Mutating a Nanobody Against a DUF695 Protein

The starting design was a 120-residue nanobody modelled against a DUF695 domain-containing protein from Pseudomonadota, where it lay mostly across β-strands.

Target sequence: MRKIASLILIAINGNAGETKVMEAFDRKNLEIEDNWIYKEVGYKDSELIACFIKNIGASEISGHPKLNDLIYLTISYDPANEQGFPSDEDYKKLSDFQDIYIPKIELESDSIQVASVLKNGIYDFLFYVSNPDKFVGSTNKNNSKIKSFKVDLELSNDPKWEIYHDFP

Starting nanobody: QVQLQESGGGLVQPGGSLRLSCAASGLTYGVFLDSWYRQAPGKERELVATTSRNGRVTQYADSVKGRFTISRDNAKNTVSLQMNSLKPEDTAVYYCNLLNFGDASAEDYWGQGTQVTVSS

Computed backbone of the complex, before any changes:
Amino acid sequence: MRKIASLILIAINGNAGETKVMEAFDRKNLEIEDNWIYKEVGYKDSELIACFIKNIGASEISGHPKLNDLIYLTISYDPANEQGFPSDEDYKKLSDFQDIYIPKIELESDSIQVASVLKNGIYDFLFYVSNPDKFVGSTNKNNSKIKSFKVDLELSNDPKWEIYHDFP
Amino acid sequence: QVQLQESGGGLVQPGGSLRLSCAASGLTYGVFLDSWYRQAPGKERELVATTSRNGRVTQYADSVKGRFTISRDNAKNTVSLQMNSLKPEDTAVYYCNLLNFGDASAEDYWGQGTQVTVSS
């Protein structure tokens, strides 16, 4: 028996078992392992370090038909040292944003953070999203720890999750 | 192989302007950040400017803020540095740098450098 919500949204194809009403997407129905890896990449002939964090648990849902859009949430910070890291104060704000507010944004906007990279005054957070406007709205509601930074959002279409799979 | 080529350096009088360009070839998938660095004789290499992938977020060294502008053209895989109101202390070799990723790995690349000389 198809779910009632699926019957409501869209009739697709005359196959009775697959006549679909598009179900409203709800991130809570996804089964995602909480499995994050951390890597550092040092720059040749420099003390600069790029820090990569990837949710390899998200690979099981890569290419999900409701998660076609990739958002880069980009934050600039002032590097505090030759390695390109933020000050302790700025790091605390960014860490709170990651640990406290990003989970709220994910739940409110039915999105998933798949990665982040911190490099040389720029901190990118990568999300696959079902509704970009909802993501923007939730981010604006949950931005108290990042108000002091320049922030940008870039949307692109990535239905095959190519950026995720290429990410270190 | 990823290759970077800087151009646009030269000799200019104080108060003058130059525009540096960096062209990238051999790119694979994602590119994080393009940056300009400079190194004066006897000094450590220092960051001058950084831009995000789409060019909308930038960061500048305090010594060049308001005078220099970094920009990029993703269709041409180029990054540029517009340098206005040049001072003798801007004399250095300027290098571009990028971080490229693909196939679950990442590597940084440097250009050969272009000389900028500000002298009366």

Numbering is sequential along each chain, not by antibody convention. In CDR2, R53 and R56 formed salt bridges with target E154 and D152. In CDR3, L99 rested on target Y43, F52 and K119, and F101 on the target's C-terminus. All structures and outcomes here were computed, and none was tested by experiment. Each mutant was built on and compared with the incumbent, the best design so far.

The first mutant combined L33→F, at a position without steady contact, with L99→D. The pair appeared to impair predicted binding. F33 reached target V117, L118, K119 and I122, and D99 formed a salt bridge with K119, but the nanobody shifted and position 99 left target F52. The lost hydrophobic packing may have outweighed these gains.

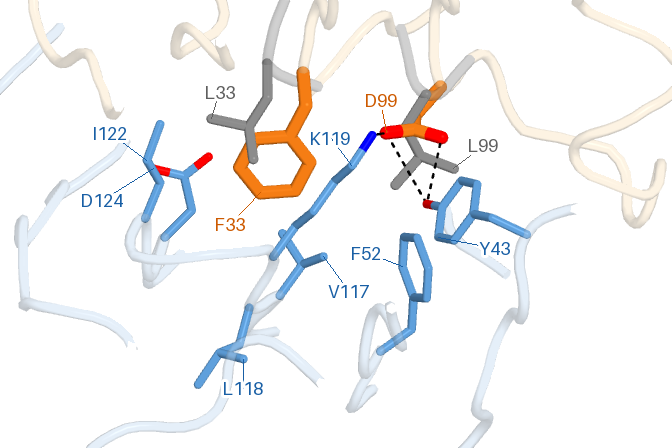
L33→F and L99→D near target F52, V117 and K119, with old side chains gray, new ones orange and target residues blue. These views use one predicted model apiece and draw its polar contacts as dashes; the description keeps to bonds found in a majority of the models.

F32→R replaced a CDR1 ring that grazed target D124. Given this mutation, the model expected greatly diminished binding. No reliable pose emerged, perhaps because a charge suited the nearby hydrophobic target residues F52, V117 and F167 poorly.

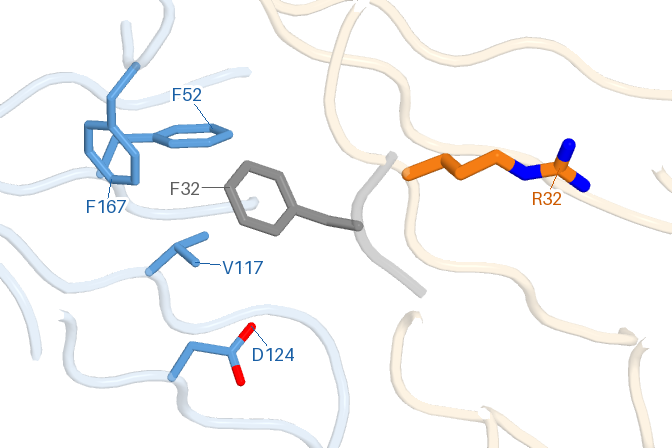
F32→R near target F52, V117, D124 and F167.

Y29→F and A104→P altered residues that met target D166, by packing and by a backbone hydrogen bond respectively. The predicted outcome was a less stable complex. F29 moved to target E162 and I163, and P104 to V41. Proline lacks an amide hydrogen, which could explain the lost backbone bond, though neither mutation was tested alone.

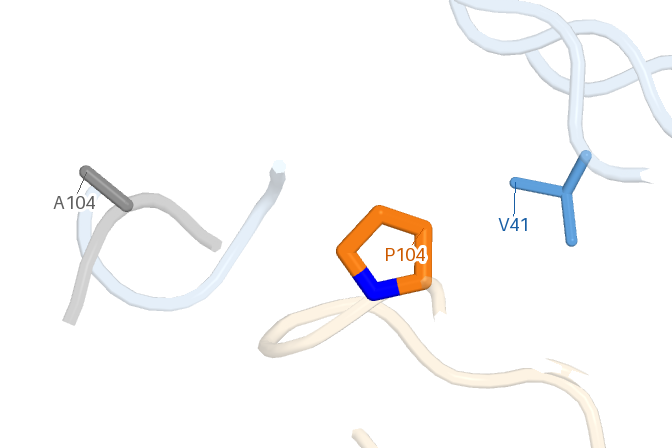
A104→P near target V41.

Next came L33→Y, at the uncontacted CDR1 position, with N54→Y, where asparagine hydrogen-bonded to target D152 and touched E154. These appeared to impair predicted binding severely. The mutant could not be placed with confidence; tyrosine may have been too bulky at either site.

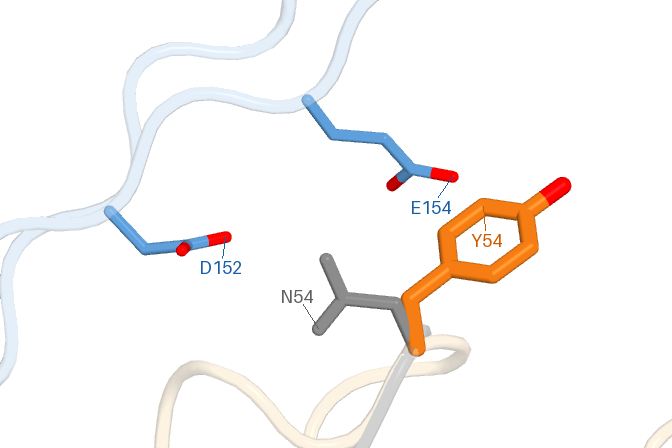
N54→Y near target D152 and E154.

Y29→F, beside target D166, was then paired with N97→E, where asparagine lay against target Y43. Given both, the model expected improved binding, and this mutant became the incumbent. In a shifted pose, E97 formed a salt bridge with target K119, while F29 had no steady partner. The new charge pair is a plausible cause, although CDR2 also rearranged, bringing S52 onto target I122 and N54 onto target Y72.

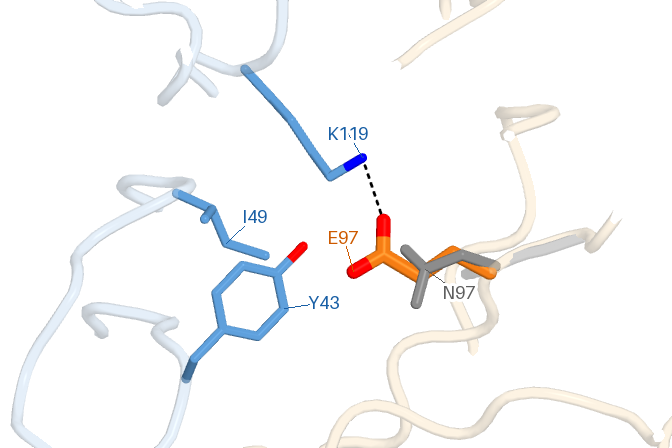
N97→E near target Y43, I49 and K119.

S35→R and E97→D changed residues that now held target K119 by a hydrogen bond and a salt bridge. The computed outcome was a greatly destabilized complex, with no dependable pose. Arginine may have repelled the lysine, or the shorter aspartate may have failed to reach it.

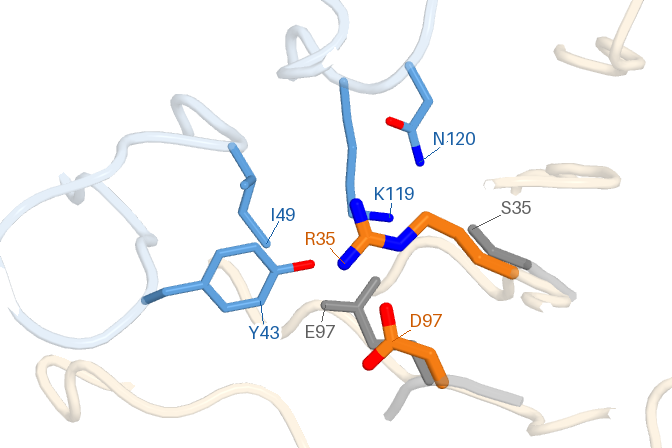
S35→R and E97→D near target K119 and N120.

N54→I removed an amide that touched target Y72 and hydrogen-bonded to E154. It appeared to weaken modelled binding sharply, leaving the placement uncertain. Like the tyrosine mutant, it suggested that this position needs a small polar side chain.

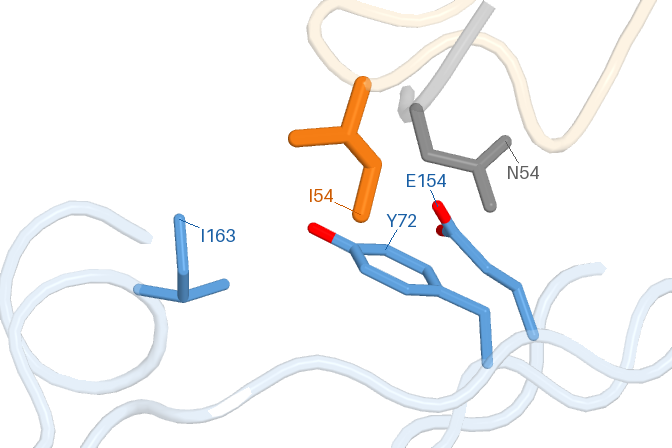
N54→I near target Y72, E154 and I163.

F101→I exchanged a ring lying against target K39, V41, F52 and P168. Given isoleucine, the model expected essentially unaltered binding, and the incumbent kept F101. I101 still met K39 and F52, and new contacts elsewhere, including a hydrogen bond from binder D108 to target Y43, may have offset its smaller footprint.

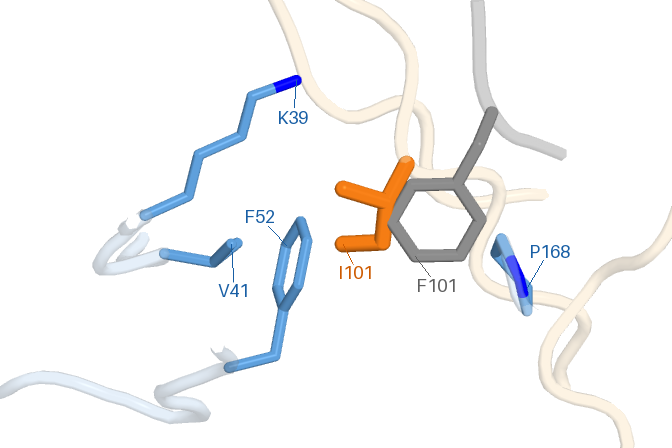
F101→I near target K39, V41, F52 and P168.

S35→T and S52→D replaced serines that contacted target K119 and I122, respectively. The predicted outcome was severe destabilization, without a trustworthy pose. A branched side chain might have crowded the lysine, or aspartate might have been ill-suited beside target I122 and acidic D124.

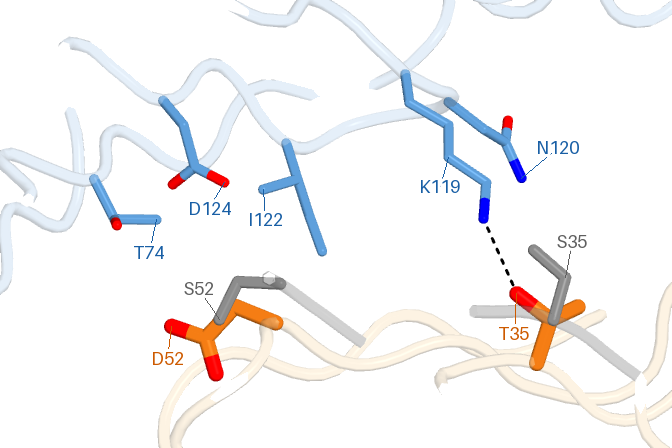
S35→T and S52→D near target K119, I122 and D124.

F32→Y altered a ring now resting on target F52 and V117, while D108→R reversed a charge that brushed target Y43. Together they appeared to improve predicted binding, and both were carried forward. Y32 lay against target F52 and P168, R108 against target I49, and binder D34 gained packing on target K119. Either larger side chain could have helped by covering more nonpolar surface.

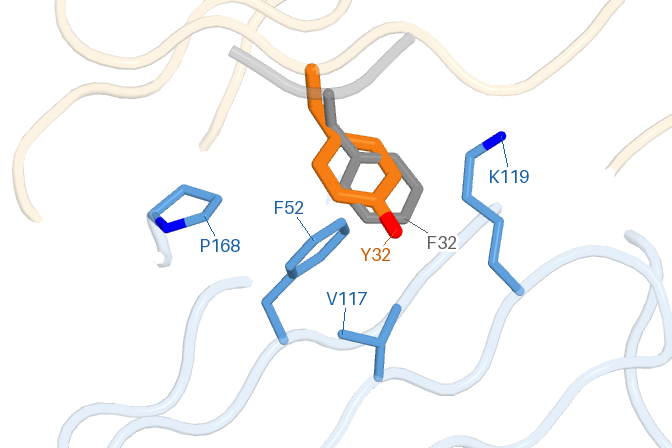
F32→Y near target F52, V117, K119 and P168.

R56→N removed the salt-bridge partner of target D152, and A106→F enlarged a residue touching target V41. Given the pair, the model expected much poorer binding. N56 merely touched D152, while F106 spread over target K39, V41 and P168, and binder Y32 lost P168 as the pose moved. Both the missing charge pair and competition between the rings were possible causes.

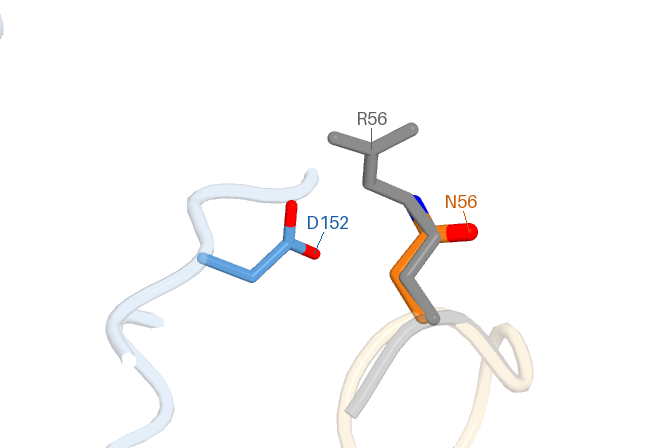
R56→N near target D152.

Y32→W enlarged the ring on target F52 and P168. The computed outcome was a more stable complex, making this the incumbent. W32 kept those partners and added target V117 and F167, while binder R53 traded a backbone hydrogen bond to target D124 for contacts with Y72 and I163. The broad indole probably filled the hydrophobic patch more completely, consistent with the poor showing of arginine here.

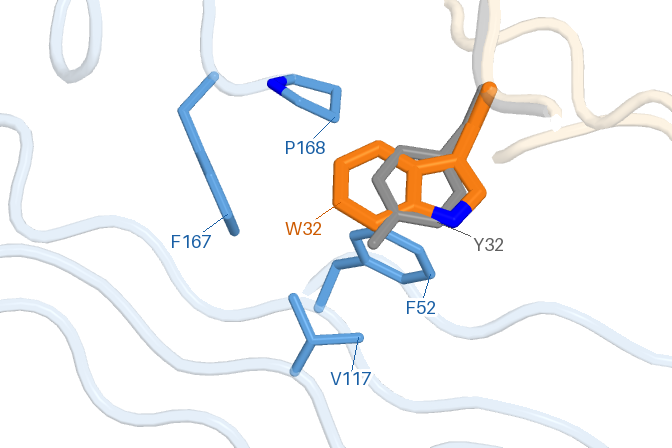
Y32→W near target F52, V117, F167 and P168.

F101→W enlarged the CDR3 ring on target K39, V41, F52 and P168. This appeared to impair predicted binding greatly. In a shifted pose, W101 left K39 and V41 and reached target F167, while binder W32 lost F167 and P168. The tryptophans seemingly competed for one patch.

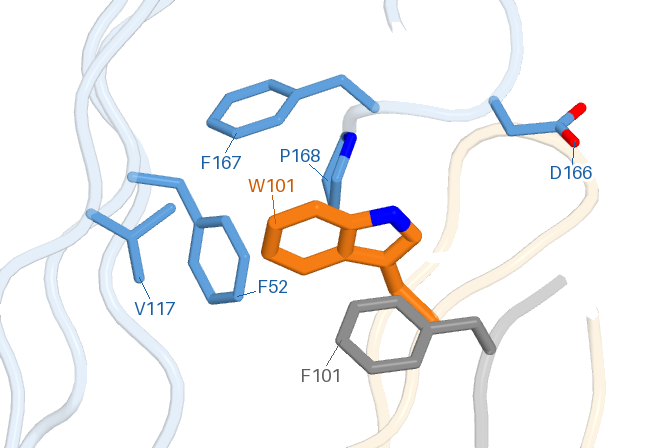
F101→W near target F52, F167 and P168.

D103→R reversed a charge that only skimmed target I37 and K39. Given this reversal, the model expected far weaker binding and found no convincing pose. Repulsion from K39 is conceivable, but such faint contacts do not explain so large an effect.

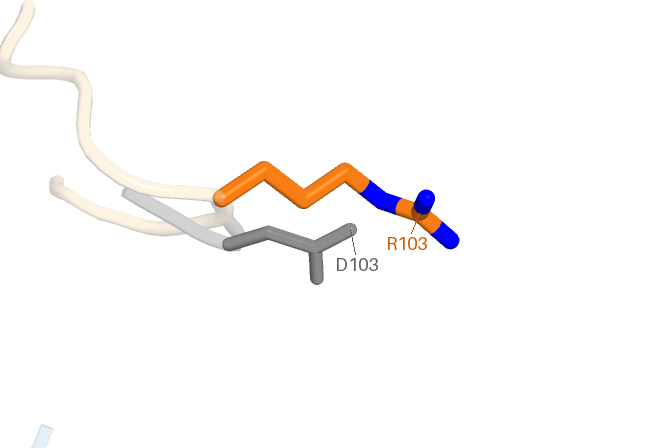
D103→R, with no target residue near enough to draw.

D34→M and E97→N removed acids that each formed a salt bridge with target K119. The predicted outcome was a far less stable complex of uncertain geometry. Leaving the lysine without these countercharges was the likely cause, though the mutations' shares could not be separated.

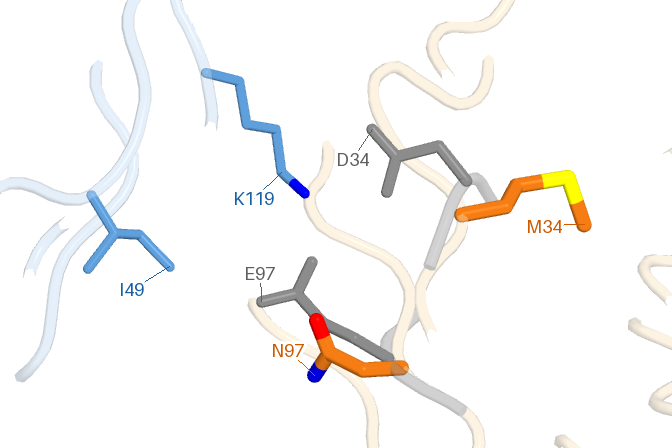
D34→M and E97→N near target I49 and K119.

R56→K changed the residue paired with target D152, and F101→Y added a hydroxyl to the ring on target K39, V41, F52 and P168. They appeared to reduce modelled binding drastically. K56 touched D152 without a salt bridge, and as the pose shifted Y101 took over target V117 and F167 from binder W32. Lysine may have lacked arginine's reach, and the rings may again have competed.

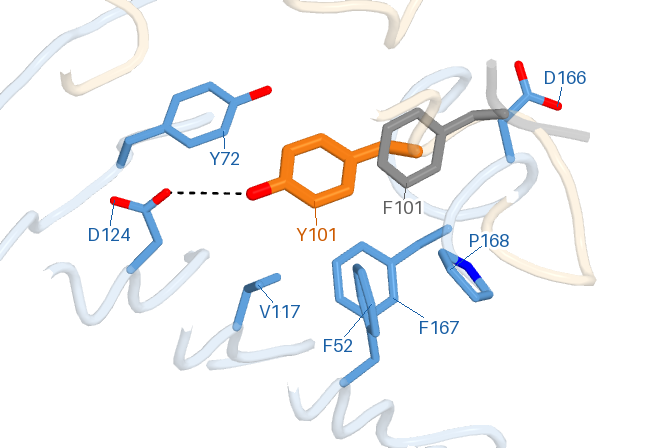
F101→Y near target F52, V117, F167 and P168.

The best design overall carried Y29→F, F32→W, N97→E and D108→R. Its interface was modelled with confidence, and its predicted binding was far better than that of the start.

Final nanobody: QVQLQESGGGLVQPGGSLRLSCAASGLTFGVWLDSWYRQAPGKERELVATTSRNGRVTQYADSVKGRFTISRDNAKNTVSLQMNSLKPEDTAVYYCELLNFGDASAERYWGQGTQVTVSS

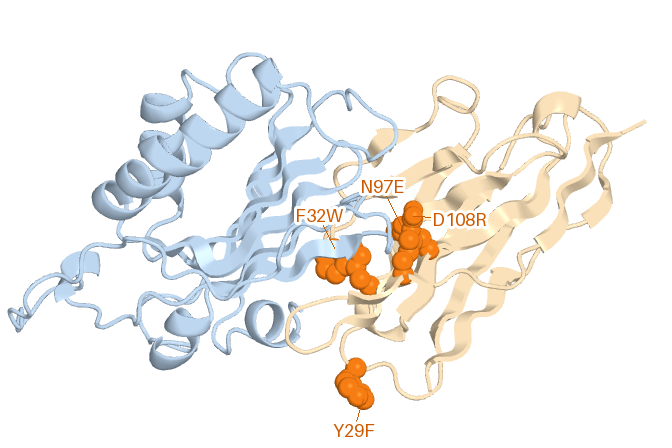
The final complex, with the target pale blue, the binder pale orange and side chains that differ from the start as orange spheres.

Against this target, the predictions favor a large aromatic at binder position 32, preferably tryptophan, covering target F52, V117, F167 and P168. Beside it they favor moderate hydrophobic side chains: leucine at 99 and phenylalanine or isoleucine at 101. They also favor acidic D34 and E97 around target K119, R56 opposite target D152, and R108 along target Y43 and I49, although these preferences, like that for L99, rest on paired mutations. Small polar residues appear best at binder 54 and, less certainly, at 35 and 52. The predictions disfavor arginine at 32 or 103, proline at 104 on tentative evidence, and larger CDR3 rings that intrude on the patch occupied by position 32.